# Design review: a minibinder against a TNT-related glycohydrolase toxin

The target was a glycohydrolase toxin TNT-related protein from Sporofaciens musculi, possibly a single domain of it.

Target sequence: MKNDKGEIISGIRQLKKPEYGTGKNNRFGQPIVNWNYLSKYADDDGFDIRNIESNGKHTIEYILPYGSRIIRYGSEIGHFSSPKGTAYEELSLPYIPESMEYNEYKVIADNVRIVCVVDKGIVAPGFDSLGGAVQYLHPITIREAVKKGMLERI

Starting design: MSKISKKVAEKRLKRAKKRFIKHVEAMAEYFPEKVEEEYKILIEILLEIFEKQFKEAMKKGDEDFDGKVEQFNKQLEQVDDFFESQ

Folding the sequences together gives this model.
Amino acid sequence: MKNDKGEIISGIRQLKKPEYGTGKNNRFGQPIVNWNYLSKYADDDGFDIRNIESNGKHTIEYILPYGSRIIRYGSEIGHFSSPKGTAYEELSLPYIPESMEYNEYKVIADNVRIVCVVDKGIVAPGFDSLGGAVQYLHPITIREAVKKGMLERI
Amino acid sequence: MSKISKKVAEKRLKRAKKRFIKHVEAMAEYFPEKVEEEYKILIEILLEIFEKQFKEAMKKGDEDFDGKVEQFNKQLEQVDDFFESQ
Repeated sequence: MKNDKGEIISGIRQLKKPEYGTGKNNRFGQPIVNWNYLSKYADDDGFDIRNIESNGKHTIEYILPYGSRIIRYGSEIGHFSSPKGTAYEELSLPYIPESMEYNEYKVIADNVRIVCVVDKGIVAPGFDSLGGAVQYLHPITIREAVKKGMLERI
Repeated sequence: MSKISKKVAEKRLKRAKKRFIKHVEAMAEYFPEKVEEEYKILIEILLEIFEKQFKEAMKKGDEDFDGKVEQFNKQLEQVDDFFESQ
């Protein structure tokens, strides 16, 4: 699907339940999510505050190993990913998975620069899902990371 | 009638600002020192505009916060491209 400027728009995402939306769509036809369904255990970024990493906090700075595979459900101009093999149900997303853009990436940067350091933690419950996925919060968008040669789209 | 509470909308704004600041800090380390300061100044101005627009959307009951964040991420990428060409 393309907008009136010829830009590719991901297909129309579909909510798992109508109540996860506001009842309105944006100008591109995408449902507007009702973020009141966030778990009390979710921090601002959706990380489960009950999780304890080796630093004693619920998230930890993590350098993705060269050659590792990660996946993302969502637009590439977002900041989140998970390890390859992560079950969709653990991501606490409000959408039917078949309606989402999905991409896999290979980590091809072998450095410790801050642009390659993610926050790692566990997804909190949400949208009737228990969460539990490992999630990575990238410091720049996934598309920017691909452009800069840190990730290779598979 | 607005479905998203003011408290939740404010959390969405705080989340967006935190992420944009992190993006700027990561990208600023990528640039030469003399360019870094100019980059940060421009981004601070853009962040103020984003926050004002987000708050205006909250007042009007426009709940497409994800769309506004996506639009600002596109602007960040354009600014990044500009400074990389310098």

All structures and binding outcomes here were computed, not measured.

The 86-residue binder met the target mainly through two helices. Helix 1 ran from the target's W35, past its acidic D44 and D45, to its P139, I140 and K148. Helix 3 lay against the target's W35 and I77 and ended near its R143, E144 and K147. Binder loops reached the target's T22, N26, I32, N34 and N36.

Each round mutated the binder and was compared with the baseline, the best design up to that point.

## The I77 and W35 patches

Round 1 tried E70→K in helix 3, where the glutamate had rested against the target's I77. The mutation was predicted to diminish binding sharply, and the model found no reliable pose. The target's R13 lay nearby, so the reversed charge may have been repelled.

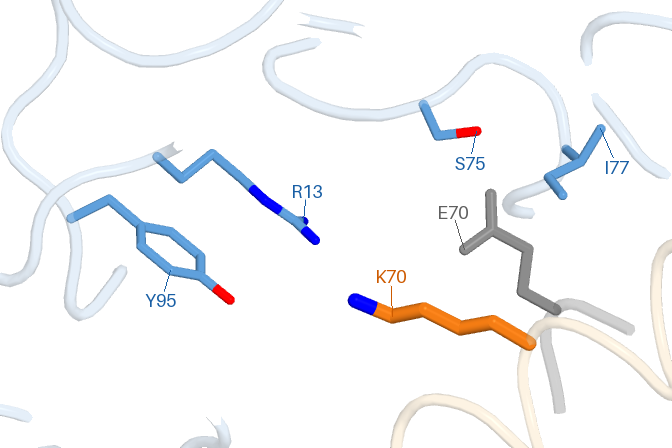
E70→K overlaid on the baseline pose near the target's R13, S75 and I77, with the old side chain gray, the new one orange and target residues blue. Throughout, dashed lines are the polar contacts of just the one model drawn; some don't hold up in repeat predictions, and the text doesn't count them.

Round 2 combined V8→N, E63→R and D66→N. V8 had touched the target's W35 and N36, E63 had touched its T22, and D66 had hydrogen-bonded to W35. This variant was far less likely to bind, by the model, and had no dependable placement. Losing both a nonpolar contact and a charged acceptor at W35 was a plausible cause, though the mutations could not be separated.

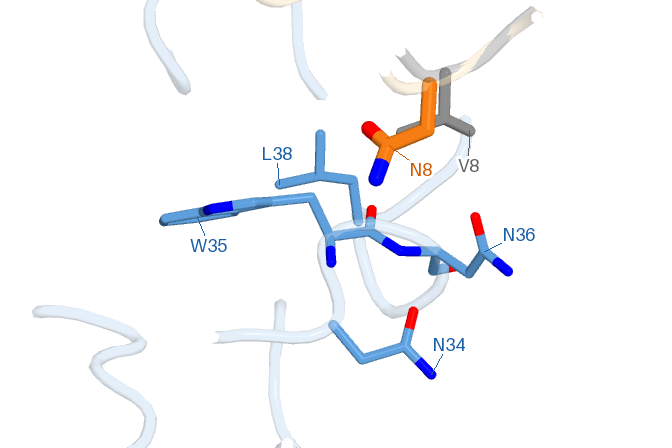
V8→N overlaid on the baseline pose beside the target's N34, W35 and N36.

## The far end of helix 1

Round 3 paired A26→V with Y30→F. The alanine had sat on the target's P139, and the tyrosine on its R113, V115, K148 and M150. The pair was expected to enhance affinity and became the baseline. V26 now met the target's I114 and I140, while F30 kept V115 and K148. More nonpolar side chains probably suited this patch, enough to offset two polar links lost at the binder's R15 and K22.

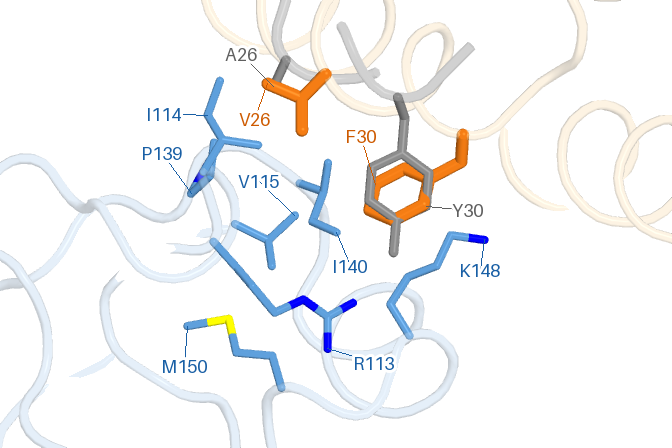
A26→V and Y30→F among the target's I114, V115, P139, I140 and K148.

## Around W35 and the binder's loops

Round 4 made D66→F alone, replacing the aspartate that accepted a hydrogen bond from the target's W35. A large reduction in affinity was expected. The phenylalanine still lay against W35, but the hydrogen bond was gone, and the binder's I4 and S5 lost their contacts. New links to the target's D44 and D45 did not compensate. The site seemed to need a small acceptor more than a second ring.

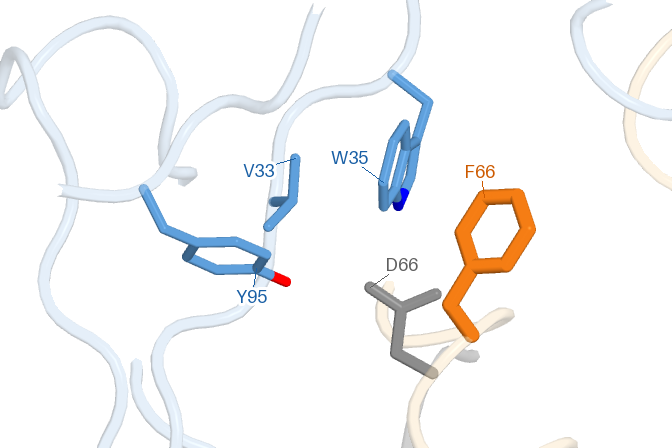
D66→F beside the target's V33, W35 and Y95.

In round 5, M1→R replaced a residue touching the target's T22, and D64→L replaced one that hydrogen-bonded to its N26 and leaned on I32. Together they were predicted to diminish binding greatly, leaving the pose uncertain. Leucine could not make that hydrogen bond, a possible explanation, although the new arginine may have contributed.

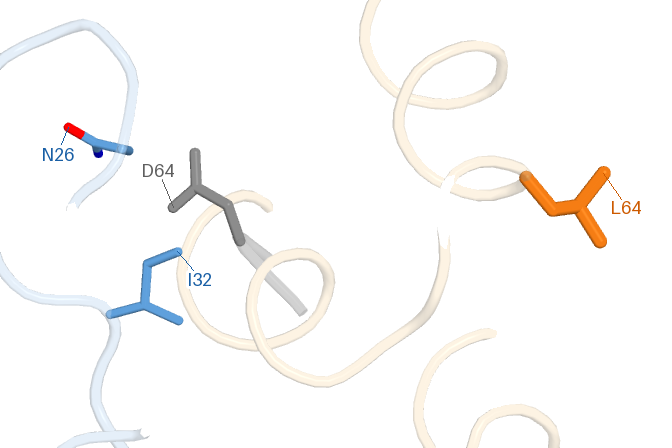
D64→L overlaid on the baseline pose near the target's N26 and I32.

## The first half of helix 1

Round 6 brought I4→L, K11→N and R15→H. I4 had contacted the target's T22 and N34, K11 had bonded to its A42 backbone, and R15 had lain against its D44 and F80. By the model, binding became much less likely. L4 shifted to the target's N36 and N11 held no stable contact, while H15 hydrogen-bonded to D44 and D45. Removing two positive charges beside this acidic loop may have outweighed those bonds.

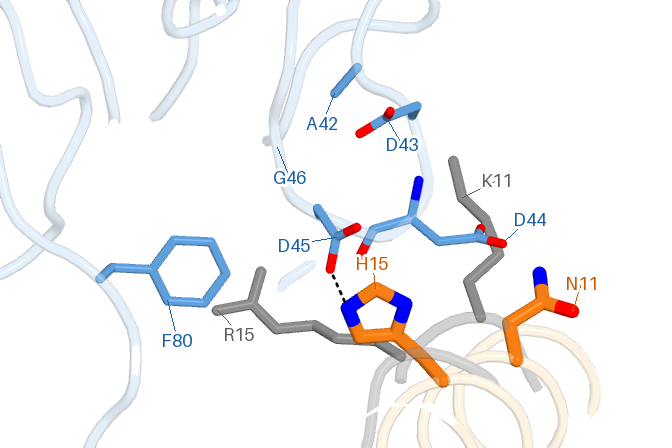
K11→N and R15→H near the target's A42, D44, D45 and F80.

Round 7 tested R12→H, at an arginine lying against the target's W35. Expected affinity stayed about the same, and the baseline was kept. The histidine only grazed W35, suggesting that this contact contributed little.

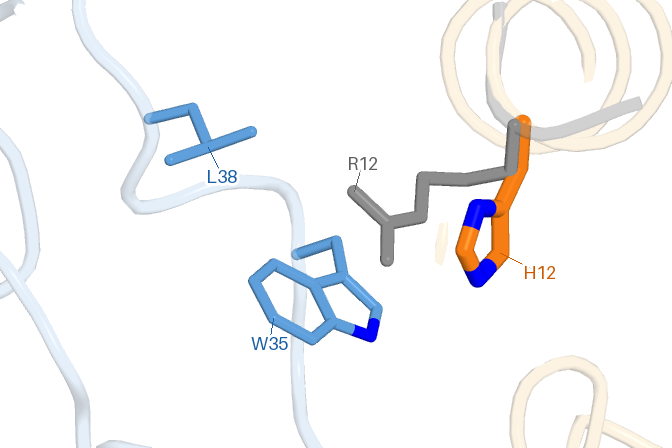
R12→H beside the target's W35 and L38.

## Contacts at W35, N26 and R13

Round 8 joined V8→E, D64→N and E70→N. V8 had touched the target's W35 and N36, D64 had bonded to its N26, and E70, in this baseline, had formed a salt bridge with its R13. The set was predicted to diminish binding severely, and no credible complex emerged. It put a charge against a tryptophan and neutralized two interacting acids, any of which might have mattered.

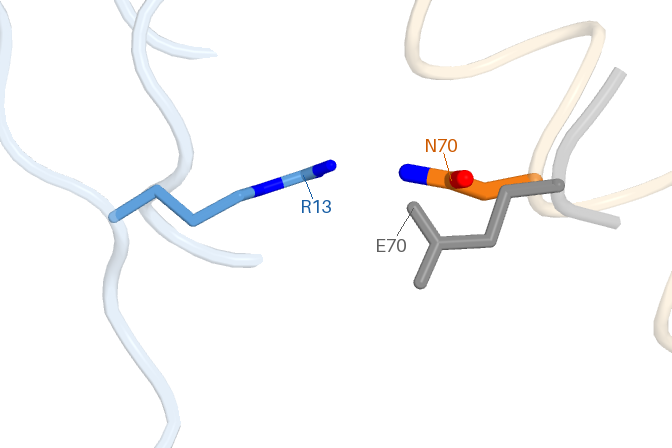
E70→N overlaid on the baseline pose near the target's R13.

Round 9 returned to the arginine against the target's W35 with R12→M. The design was about as likely to bind as before, by the model, and was not adopted. Methionine kept the W35 contact, and the binder's N73 and K74 picked up contacts with the target's I77. As with histidine, a full positive charge appeared dispensable here.

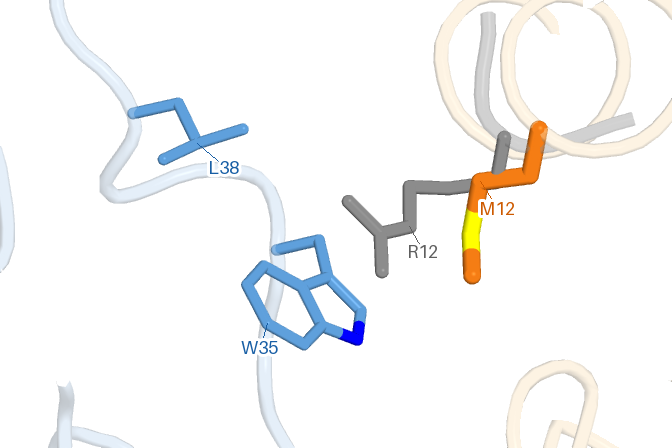
R12→M beside the target's W35 and L38.

## The P139 to T141 loop

Round 10 introduced K22→F and H23→Y. K22 had rested on the target's P139. H23 had touched its I140 and T141 and hydrogen-bonded to H79 and the backbones of P139 and T141. Affinity was expected to fall steeply, and the binder could not be placed with confidence. Tyrosine may have been too large for histidine's polar niche, though F22 could have shared the blame.

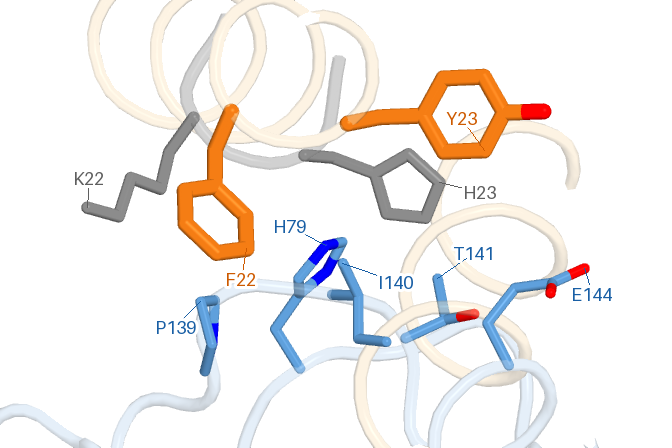
K22→F and H23→Y overlaid on the baseline pose near the target's H79, P139, I140 and T141.

## Helix 3 beside F28

Round 11 made E70→F, at the glutamate paired with the target's R13. This mutation was predicted to boost binding and was carried forward. The ring settled against the target's F28 and I77. Covering that hydrophobic surface was apparently worth more than the salt bridge, something the lysine of round 1 was poorly suited to do.

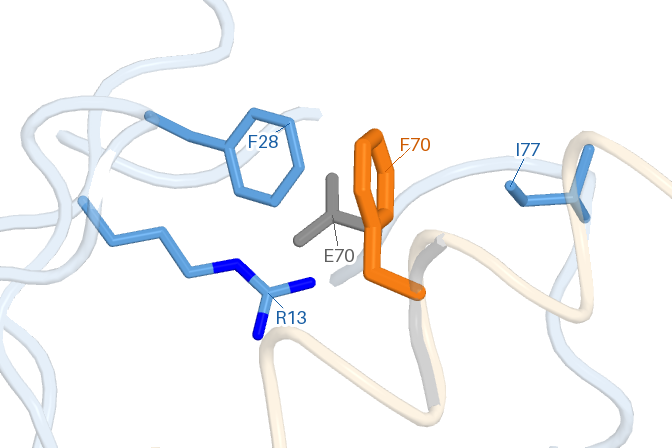
E70→F among the target's R13, F28 and I77.

## Along helix 1 and across to helix 3

Round 12 combined R12→W, R15→E and F30→L. R12 had touched the target's W35, R15 its D44, D45 and F80, and F30 its V115 and K148. The model made binding far less likely and gave no trustworthy pose. A glutamate facing two aspartates was the clearest suspect, but it was not tested alone.

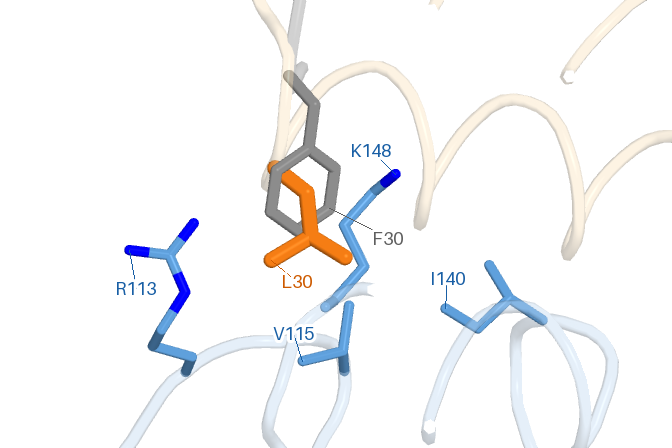
F30→L overlaid on the baseline pose near the target's V115, I140 and K148.

Round 13 tried K14→F, F70→Y and E84→W. K14 had touched the target's D44, and F70 its F28 and I77. E84 had formed salt bridges with the target's K147 and K148, despite lying near E144. The combination was expected to reduce affinity and was dropped. F14 stayed on D44, Y70 kept only I77, and W84 lay against K148. The lost F28 contact and salt bridges may each have carried a cost.

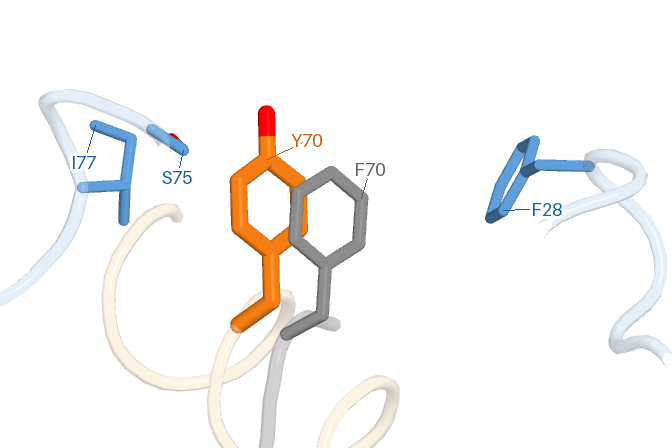
F70→Y near the target's F28, S75 and I77.

Round 14 paired R15→N with D66→F. R15 had bonded to the target's D45 backbone and touched D44 and F80, while D66 had bonded to its W35. Binding was predicted to diminish drastically, with no settled pose. D66→F had been damaging alone in round 4, so this said little about N15.

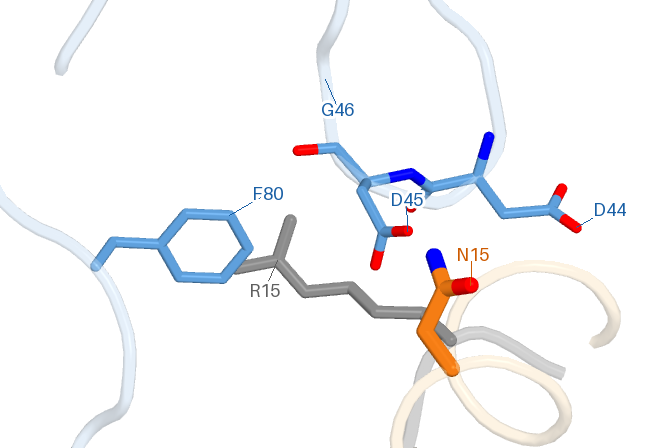
R15→N overlaid on the baseline pose near the target's D44, D45 and F80.

## The middle of helix 3 and the W35 patch

Round 15 made Q71→G, removing a glutamine that hydrogen-bonded to the target's R27. The variant was much less likely to bind, by the model, and its placement was unreliable. Glycine offered no side chain for that bond and may also have loosened the helix.

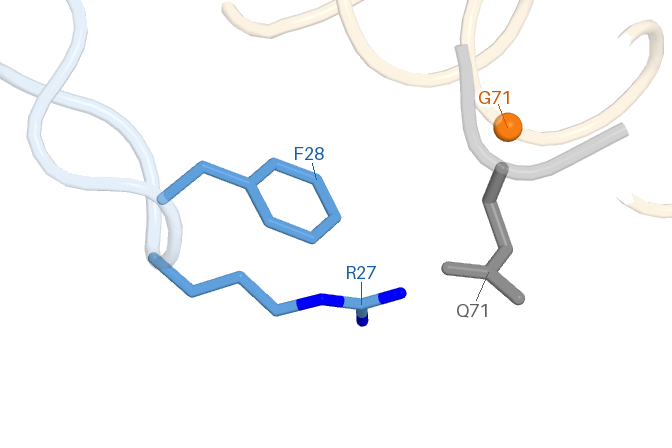
Q71→G overlaid on the baseline pose beside the target's R27 and F28.

Round 16 combined V8→L, E63→Q and N73→W. V8 had touched the target's W35 and N36, E63 its T22, and N73 its I77. The trio was expected to enhance affinity and became the baseline. L8 added the target's N34, W73 spread across its I77, H79 and T141, and Q63 only brushed T22 and I32. Three hydrogen bonds from the binder's K3, S5 and K11 disappeared. Broader packing probably outweighed them, though no single mutation could be credited.

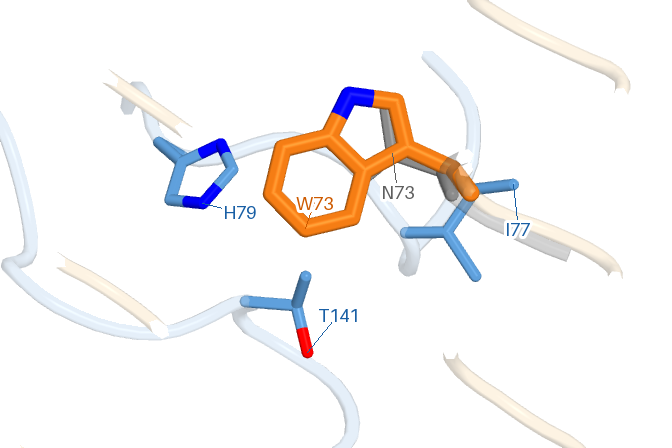
N73→W against the target's I77, H79 and T141.

## What this target wants from a binder

The best design came from round 16 and carried V8→L, A26→V, Y30→F, E63→Q, E70→F and N73→W. By the model, it was far more likely to bind than the starting design, and its interface was confidently predicted.

Final design: MSKISKKLAEKRLKRAKKRFIKHVEVMAEFFPEKVEEEYKILIEILLEIFEKQFKEAMKKGDQDFDGKVFQFWKQLEQVDDFFESQ

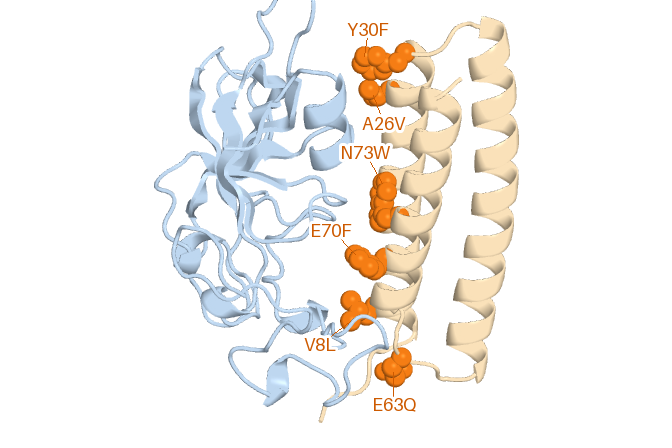
The final complex, with the target pale blue, the binder pale orange and side chains that differ from the start as orange spheres.

The predictions favored nonpolar coverage of three target patches. Binder F70 and W73 covered the surface around F28 and I77, V26 and F30 lay by I140 and K148, and L8 lay against W35. Only F70 was shown to help on its own.

They also favored keeping particular polar side chains. Single mutations supported the binder's D66, an acceptor for the target's W35, and its Q71, beside the target's R27 and F28. Combined mutations gave weaker support to the binder's H23 at the target's T141, D64 at its N26, R15 at its acidic D44 and D45 loop, and E84 at its K147 and K148. Binder position 12 tolerated histidine or methionine.

The clearest things to avoid, by the model, were lysine at binder position 70, phenylalanine at 66 and glycine at 71. Polar residues at 8 and an acid at 15 also looked unfavorable, though they appeared only alongside other mutations.